# Substitutions in a nanobody against a Bacteroidota DUF3240 protein

The surface this nanobody covers is formed by two helical stretches and an adjoining loop, where hydrophobic side chains lie among charged and polar ones. It belongs to a DUF3240 domain-containing protein from Bacteroidota. Every structure and every effect on binding here comes from calculation, not experiment.

Target sequence: MKLLIITCLKEYQPDVADMLGKAKIKVFSVSETTGFKDDHTTDLMDSWFAARKESYDSLFIFSFTNEENAQQAMQLIKAYNETNATAYPVRAFVVAVEQSSY

Starting nanobody: DVQLVESGGGSVQAGGSLRLSCAASGKLDDFAIMGWFRQAPGKEREGVAAGSSLVSARYYADSVKGRFTVSLDNAENTVYLQMNSLKPEDTALYYCAARNLNGGNANRVSAYEYWGQGTQVTVSS

Numbering runs sequentially along each chain, without an antibody scheme. In the starting model, the nanobody's CDR1 loop meets the target's Q75 and L76, CDR2 spans both helical stretches, and CDR3 gathers around the target's E82. Substitutions are always in the nanobody, and each candidate is compared with the reference, the best design so far.

## F31->Y/V55->I/A57->V/R99->Y

Is the target predicted to be bound less tightly after these substitutions?

Result: No, more tightly, and this candidate becomes the reference.

In CDR1, Y31 keeps phenylalanine's contacts with the target's Q75 and L76. In CDR2, I55 rests only on the target's A79, where valine also reached M19, L76 and Y80, while the larger V57 adds N84 to Y80 and T83. In CDR3, Y99 replaces a salt bridge to the target's E82 with a hydrogen bond, and G104 gains a backbone hydrogen bond to that glutamate. The added contacts may outweigh the lost ones, but no single substitution can be credited.

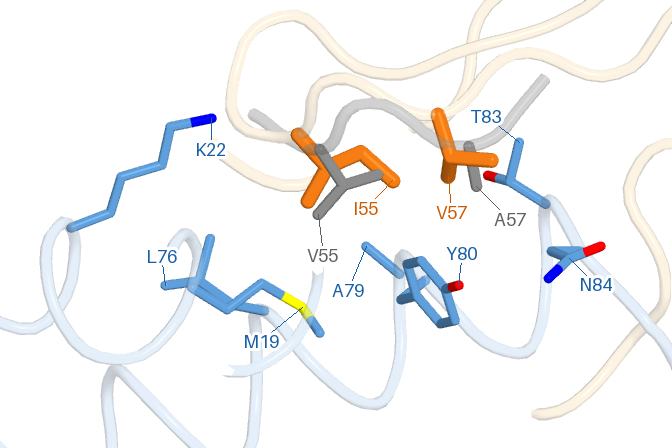
V55->I/A57->V beside target residues including M19, A79, Y80 and N84, with old side chains gray, new ones orange and the target's blue. Throughout, dashed lines are the polar contacts of just the one model drawn; the text follows the consensus of the predictions, so the two can differ.

## D29->S/I55->V/V57->G/N105->K

Statement: these substitutions would impair predicted recognition of the target. True?

Result: True, severely, and no reliable bound arrangement emerges.

In the reference, CDR1's D29 has no steady contact and CDR3's N105 only grazes the target. Valine at 55 was already accommodated in the starting design. The likelier culprit is glycine at 57, which removes the side chain lying against the target's Y80, T83 and N84 and may loosen CDR2.

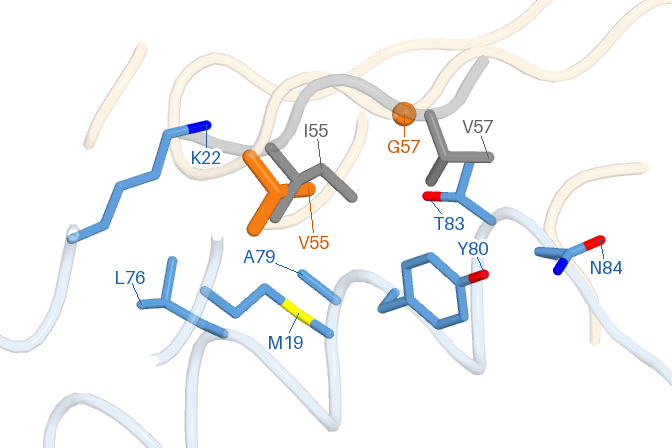
I55->V/V57->G overlaid on the reference pose, near the target's A79, Y80, T83 and N84.

## I33->K/G51->A/L101->F/G104->L

Is this candidate worth synthesizing if the goal is tighter binding?

Result: No, it is predicted to bind far worse, and its position on the target is uncertain.

In the reference, CDR3's L101 lies against the target's K78, A79 and E82, and G104 bonds to E82 through its backbone. Bulkier residues could crowd this turn. CDR1's I33 and CDR2's G51 make only faint contact, but lysine at 33 might bury a charge.

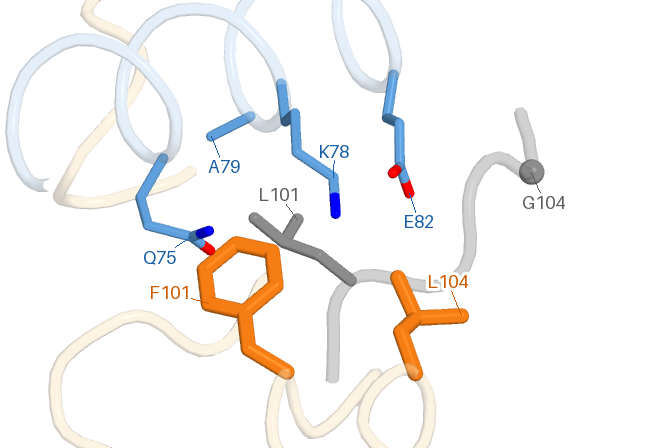
L101->F/G104->L placed on the reference pose, with the target's Q75, K78, A79 and E82.

## R58->H/Y99->F

True or false: this pair changes predicted binding very little.

Result: False; it deteriorates sharply, leaving no trustworthy model of the complex.

Phenylalanine keeps the ring at CDR3 position 99 but lacks the hydroxyl that can donate a hydrogen bond to the target's E82. That is a plausible cause, although CDR2's R58, which just brushes the target's T83, changes too.

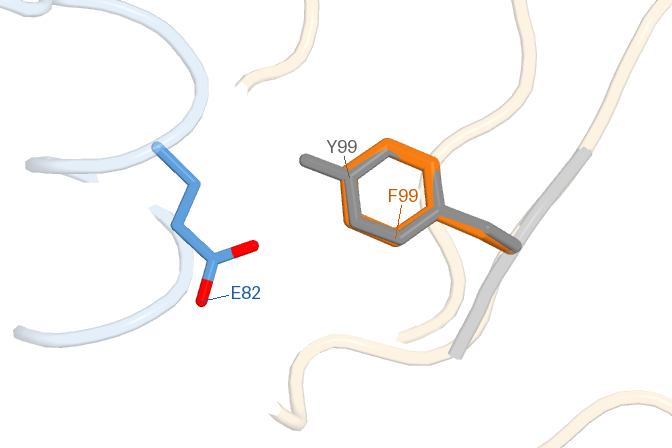
Y99->F superimposed on the reference pose beside the target's E82.

## I55->L/V57->G/L101->K

Would these substitutions be a gain or a loss for modelled binding?

Result: A large loss, with no dependable placement on the target.

Leucine reshapes the CDR2 side chain resting on the target's A79, and glycine again strips away V57's packing. In CDR3, lysine replaces a leucine that touches the target's K78, so like charges might repel, even with the target's E82 nearby.

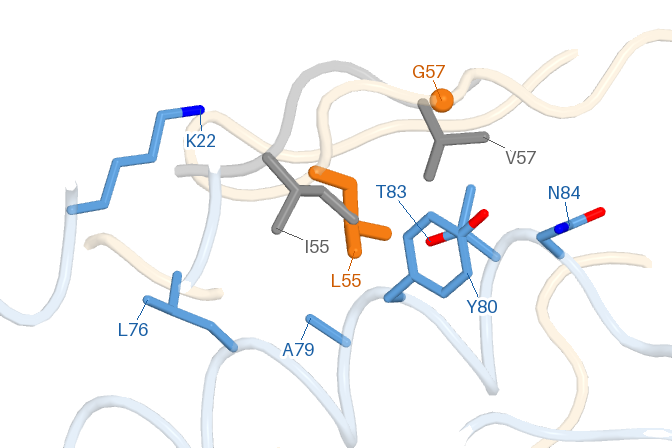
I55->L/V57->G shown in the reference pose, near the target's L76, A79, Y80 and T83.

## I33->V/Y99->S/L101->V/A106->S

Is a looser hold on the target expected after these substitutions?

Result: Yes, much looser, and the binding geometry is unresolved.

Three side chains shrink. Serine at 99 is probably too short to reach the target's E82 as tyrosine does, and valine at 101 offers less surface to the target's K78 and A79. I33 makes little contact to begin with. CDR3's A106 bonds to the target's E82 backbone to backbone, which serine could in principle preserve.

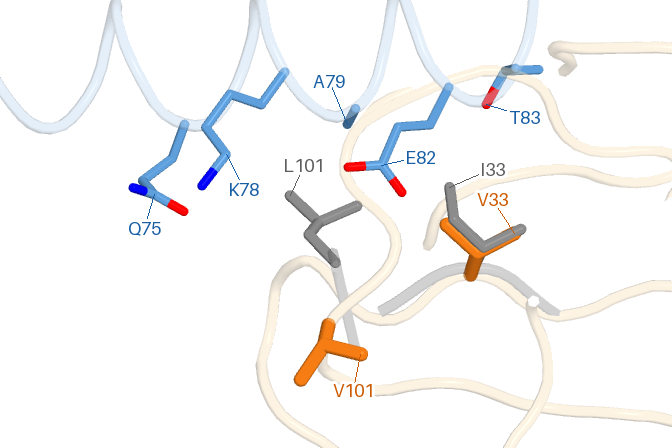
L101->V/I33->V overlaid on the reference pose, with the target's K78, A79, E82 and T83.

## Y31->F/L54->P/G103->D/G104->S

Statement: predicted recognition suffers with these substitutions. True?

Result: True, greatly, and no convincing complex is found.

Position 31 simply regains its starting residue. Proline, however, restricts the CDR2 backbone where L54 hydrogen-bonds to the target's K22. Both CDR3 glycines that bond to the target's E82 acquire side chains, and aspartate brings a negative charge toward that glutamate. Any of these could be disruptive.

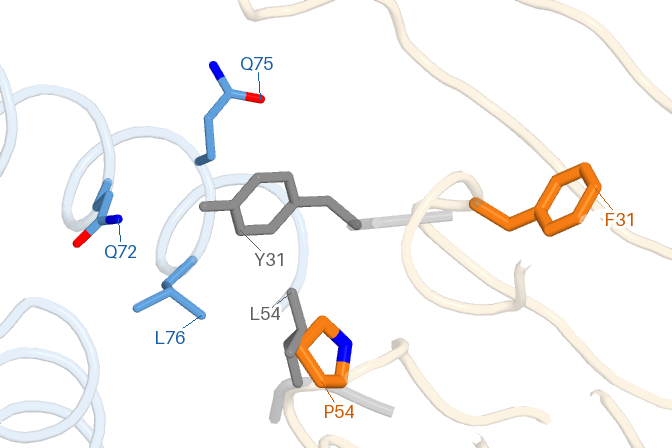
Y31->F/L54->P set on the reference pose, beside the target's Q72, Q75 and L76.

## I55->R/G103->R/G104->H

Does this candidate merit synthesis as a tighter binder?

Result: No, its computed binding is far poorer, and its orientation cannot be trusted.

Arginine at 103 might seem a good partner for the target's E82, but the existing bonds come from the backbone of G103 and G104, whose shape may depend on glycine. Arginine at 55 also brings charge to a largely hydrophobic patch around the target's A79.

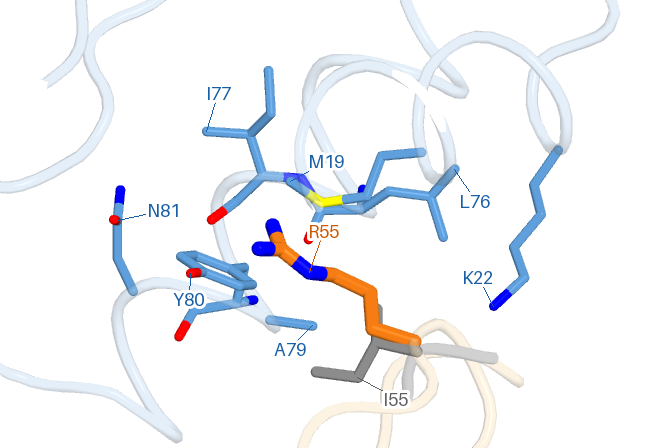
I55->R laid over the reference pose, among target residues including M19, K22, A79 and Y80.

## Y31->V/Y99->R/L101->P/N105->K

True or false: modelled binding hardly moves with these substitutions.

Result: False; it weakens, though a bound arrangement persists.

V31 keeps the target's L76 but loses Q75. P101 keeps the target's K78 and A79 but loses E82, and G104's hydrogen bond to E82 disappears, perhaps because proline reshapes CDR3. R99 restores the salt bridge to that glutamate, while K105 only grazes it. New packing by I33 on the target's A79, and by L54 on K22 and L76, apparently fails to compensate.

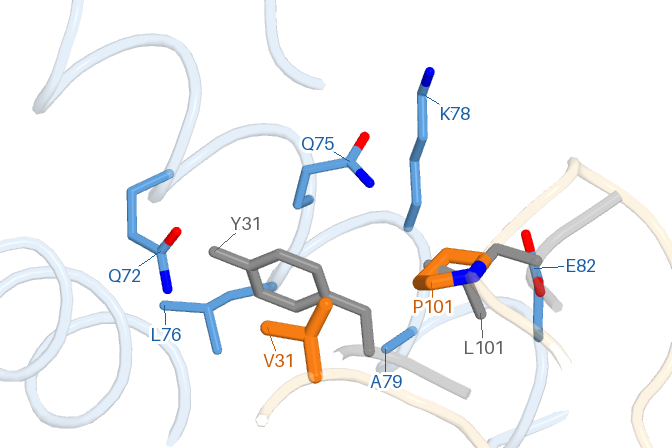
L101->P/Y31->V beside the target's Q75, L76, K78, A79 and E82.

## Y31->I/G103->L

Gain or loss: what is predicted for this pair?

Result: A heavy loss, with no credible docking position.

Isoleucine removes the CDR1 ring lying on the target's Q75 and L76, and leucine adds bulk where G103 bonds to the target's E82. Because the preceding candidate stays docked with valine at 31, suspicion falls more on the lost glycine, though neither change is tested alone.

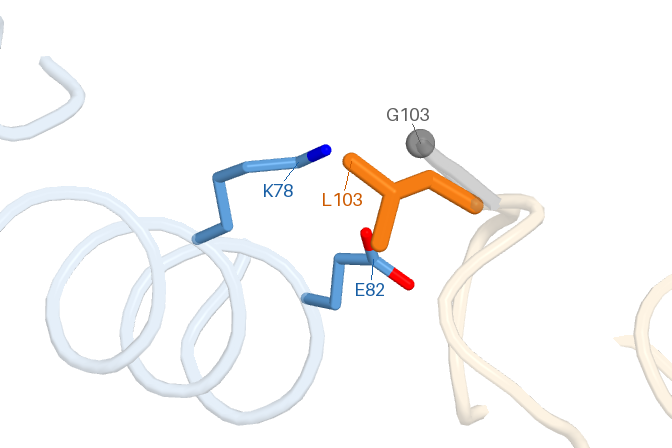
G103->L superimposed on the reference pose, with the target's K78 and E82.

## Y31->F/I55->L/S56->G/Y59->R

Will the target be held less tightly in the model after these substitutions?

Result: Yes, far less tightly, and the predicted arrangement is unreliable.

The changes at 31 and 55 are conservative. In the reference's CDR2, S56 only skims the target's D18 and K22, and Y59 skims T83. These contacts do not explain so large a drop; an altered CDR2 shape is one possibility.

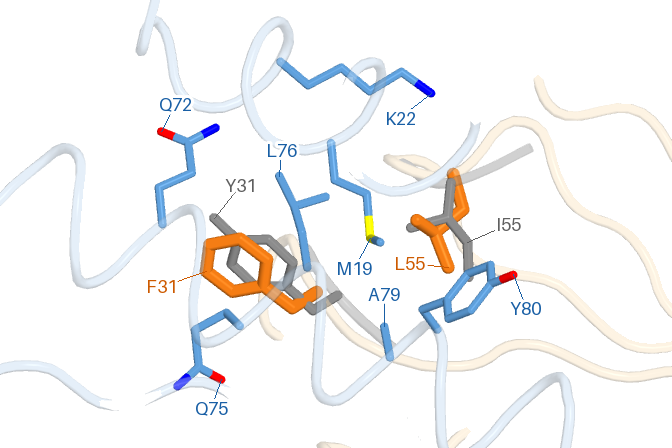
I55->L/Y31->F near target residues including M19, Q75, L76, A79 and Y80.

## Y31->L/A50->P/G51->N/L54->K

Statement: these substitutions would harm computed recognition. True?

Result: True, and badly, with no well-defined binding mode.

A50 and G51 hardly reach the target's T83, but proline and asparagine could distort the base of CDR2. Lysine at 54 puts a positive charge where the backbone bonds to the target's K22, and leucine at 31 gives up the ring against the target's Q75 and L76.

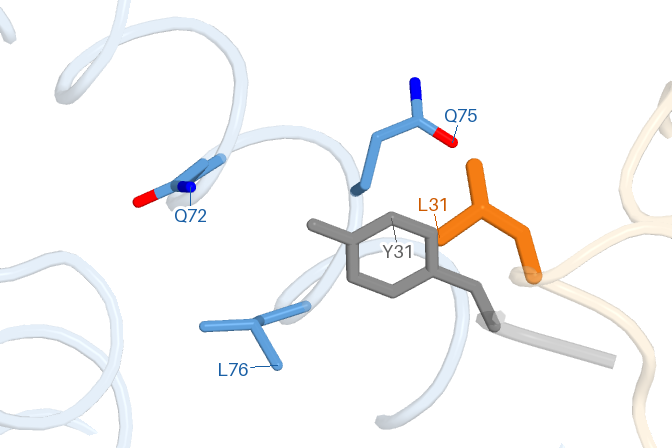
Y31->L placed on the reference pose, beside the target's Q72, Q75 and L76.

## S56->R/N105->R/N107->W

Would this candidate be worth making for tighter binding?

Result: Yes, likely so; predicted binding improves, and it becomes the reference.

Where serine only skimmed the surface, CDR2's R56 packs against the target's D18 and forms a salt bridge with it. In CDR3, N107 had no steady contact, whereas tryptophan's broad ring covers the target's loop residues N84 and A85. R105 remains marginal, and L54 gains packing on the target's L76. Extending the interface at both ends plausibly explains the gain, though the contributions cannot be separated.

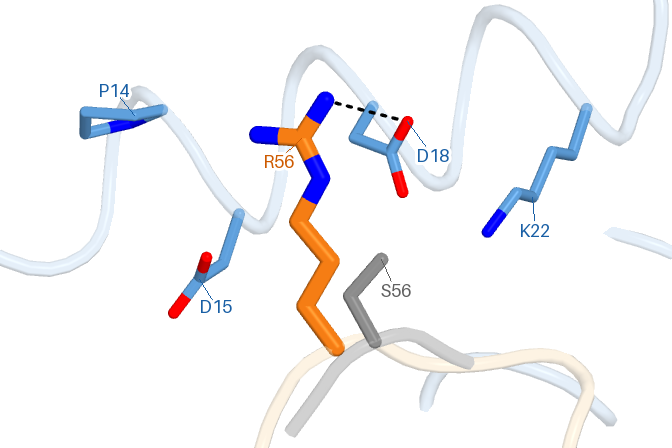
S56->R beside the target's P14, D15, D18 and K22.

## D30->N/S52->N

True or false: this pair leaves predicted binding nearly unchanged.

Result: False; it improves, and this candidate is carried forward as the reference.

Neither CDR1 position 30 nor CDR2 position 52 contacts the target steadily, before or after. I33 shifts its packing from the target's E82 to A79. Direct contacts do not account for the gain, which might reflect loop shape or the removal of a negative charge.

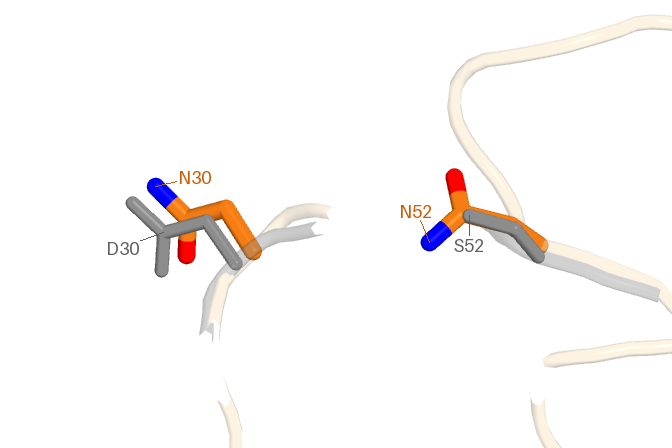
D30->N/S52->N, with no target residue close enough to be drawn.

## Y99->R/N102->R/W107->G

Are these CDR3 substitutions expected to be a gain or a loss?

Result: A major loss, and the nanobody's placement becomes doubtful.

Glycine removes the tryptophan ring from the target's N84 and A85, while arginines replace Y99, which bonds to the target's E82, and N102, which grazes it. Earlier designs dock with R99 and without W107, so the new R102 or the combination may be responsible.

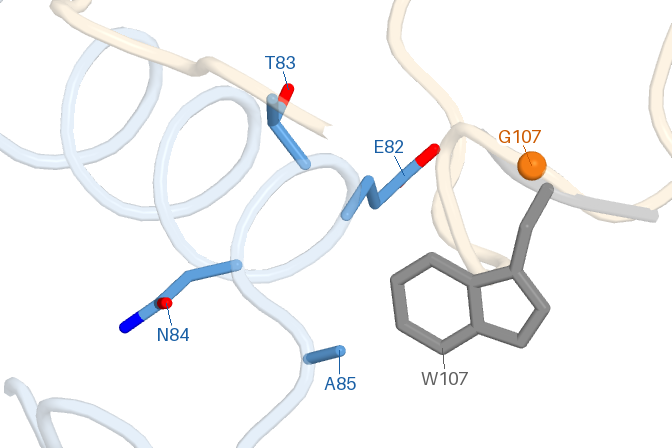
W107->G overlaid on the reference pose, with the target's E82, T83, N84 and A85.

## I33->L/R58->L

Is the target predicted to be bound less tightly after this pair?

Result: Yes, much less tightly, with no secure model of the complex.

Leucine branches differently from I33 and may fit less well against the target's A79. R58 has only slight contact with the target's T83, yet both candidates replacing it fare badly. It might support CDR2, but it is never changed alone.

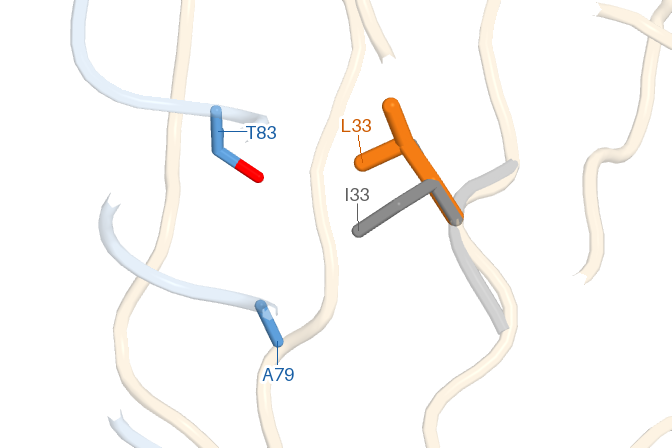
I33->L shown in the reference pose, beside the target's A79 and T83.

## The best design and what this target wants

The best design combines F31->Y/V55->I/A57->V/R99->Y, S56->R/N105->R/N107->W and D30->N/S52->N. Its predicted binding is far better than the start's, and its interface is modelled with confidence.

Final nanobody: DVQLVESGGGSVQAGGSLRLSCAASGKLDNYAIMGWFRQAPGKEREGVAAGNSLIRVRYYADSVKGRFTVSLDNAENTVYLQMNSLKPEDTALYYCAAYNLNGGRAWRVSAYEYWGQGTQVTVSS

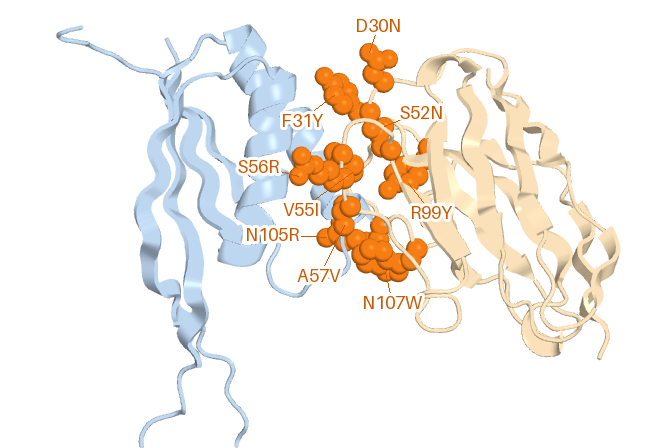
The whole final complex, target pale blue and nanobody pale orange, with side chains that differ from the start as orange spheres.

The predictions favor a CDR3 that surrounds the target's E82 with hydrogen bonds, from the side chain of Y99 and the backbone of G103, G104 and A106. They favor hydrophobic side chains along the neighboring helix: aromatic Y31 on the target's Q75 and L76, I33 and L101 on A79, I55 on M19, A79 and Y80, and V57 on Y80, T83 and N84. The nanobody's L54 adds packing on the target's L76 and a backbone bond to K22. At the edges, they favor a long, positive side chain at 56 for the target's D18 and a large ring at 107 for N84 and A85.

The predictions argue against side chains at 103 and 104, glycine at 57, charge at 55 or 101, proline in CDR2, and a residue at 99 that cannot reach and bond to the target's E82. Because every candidate changes several positions, each of these preferences remains an inference from combinations.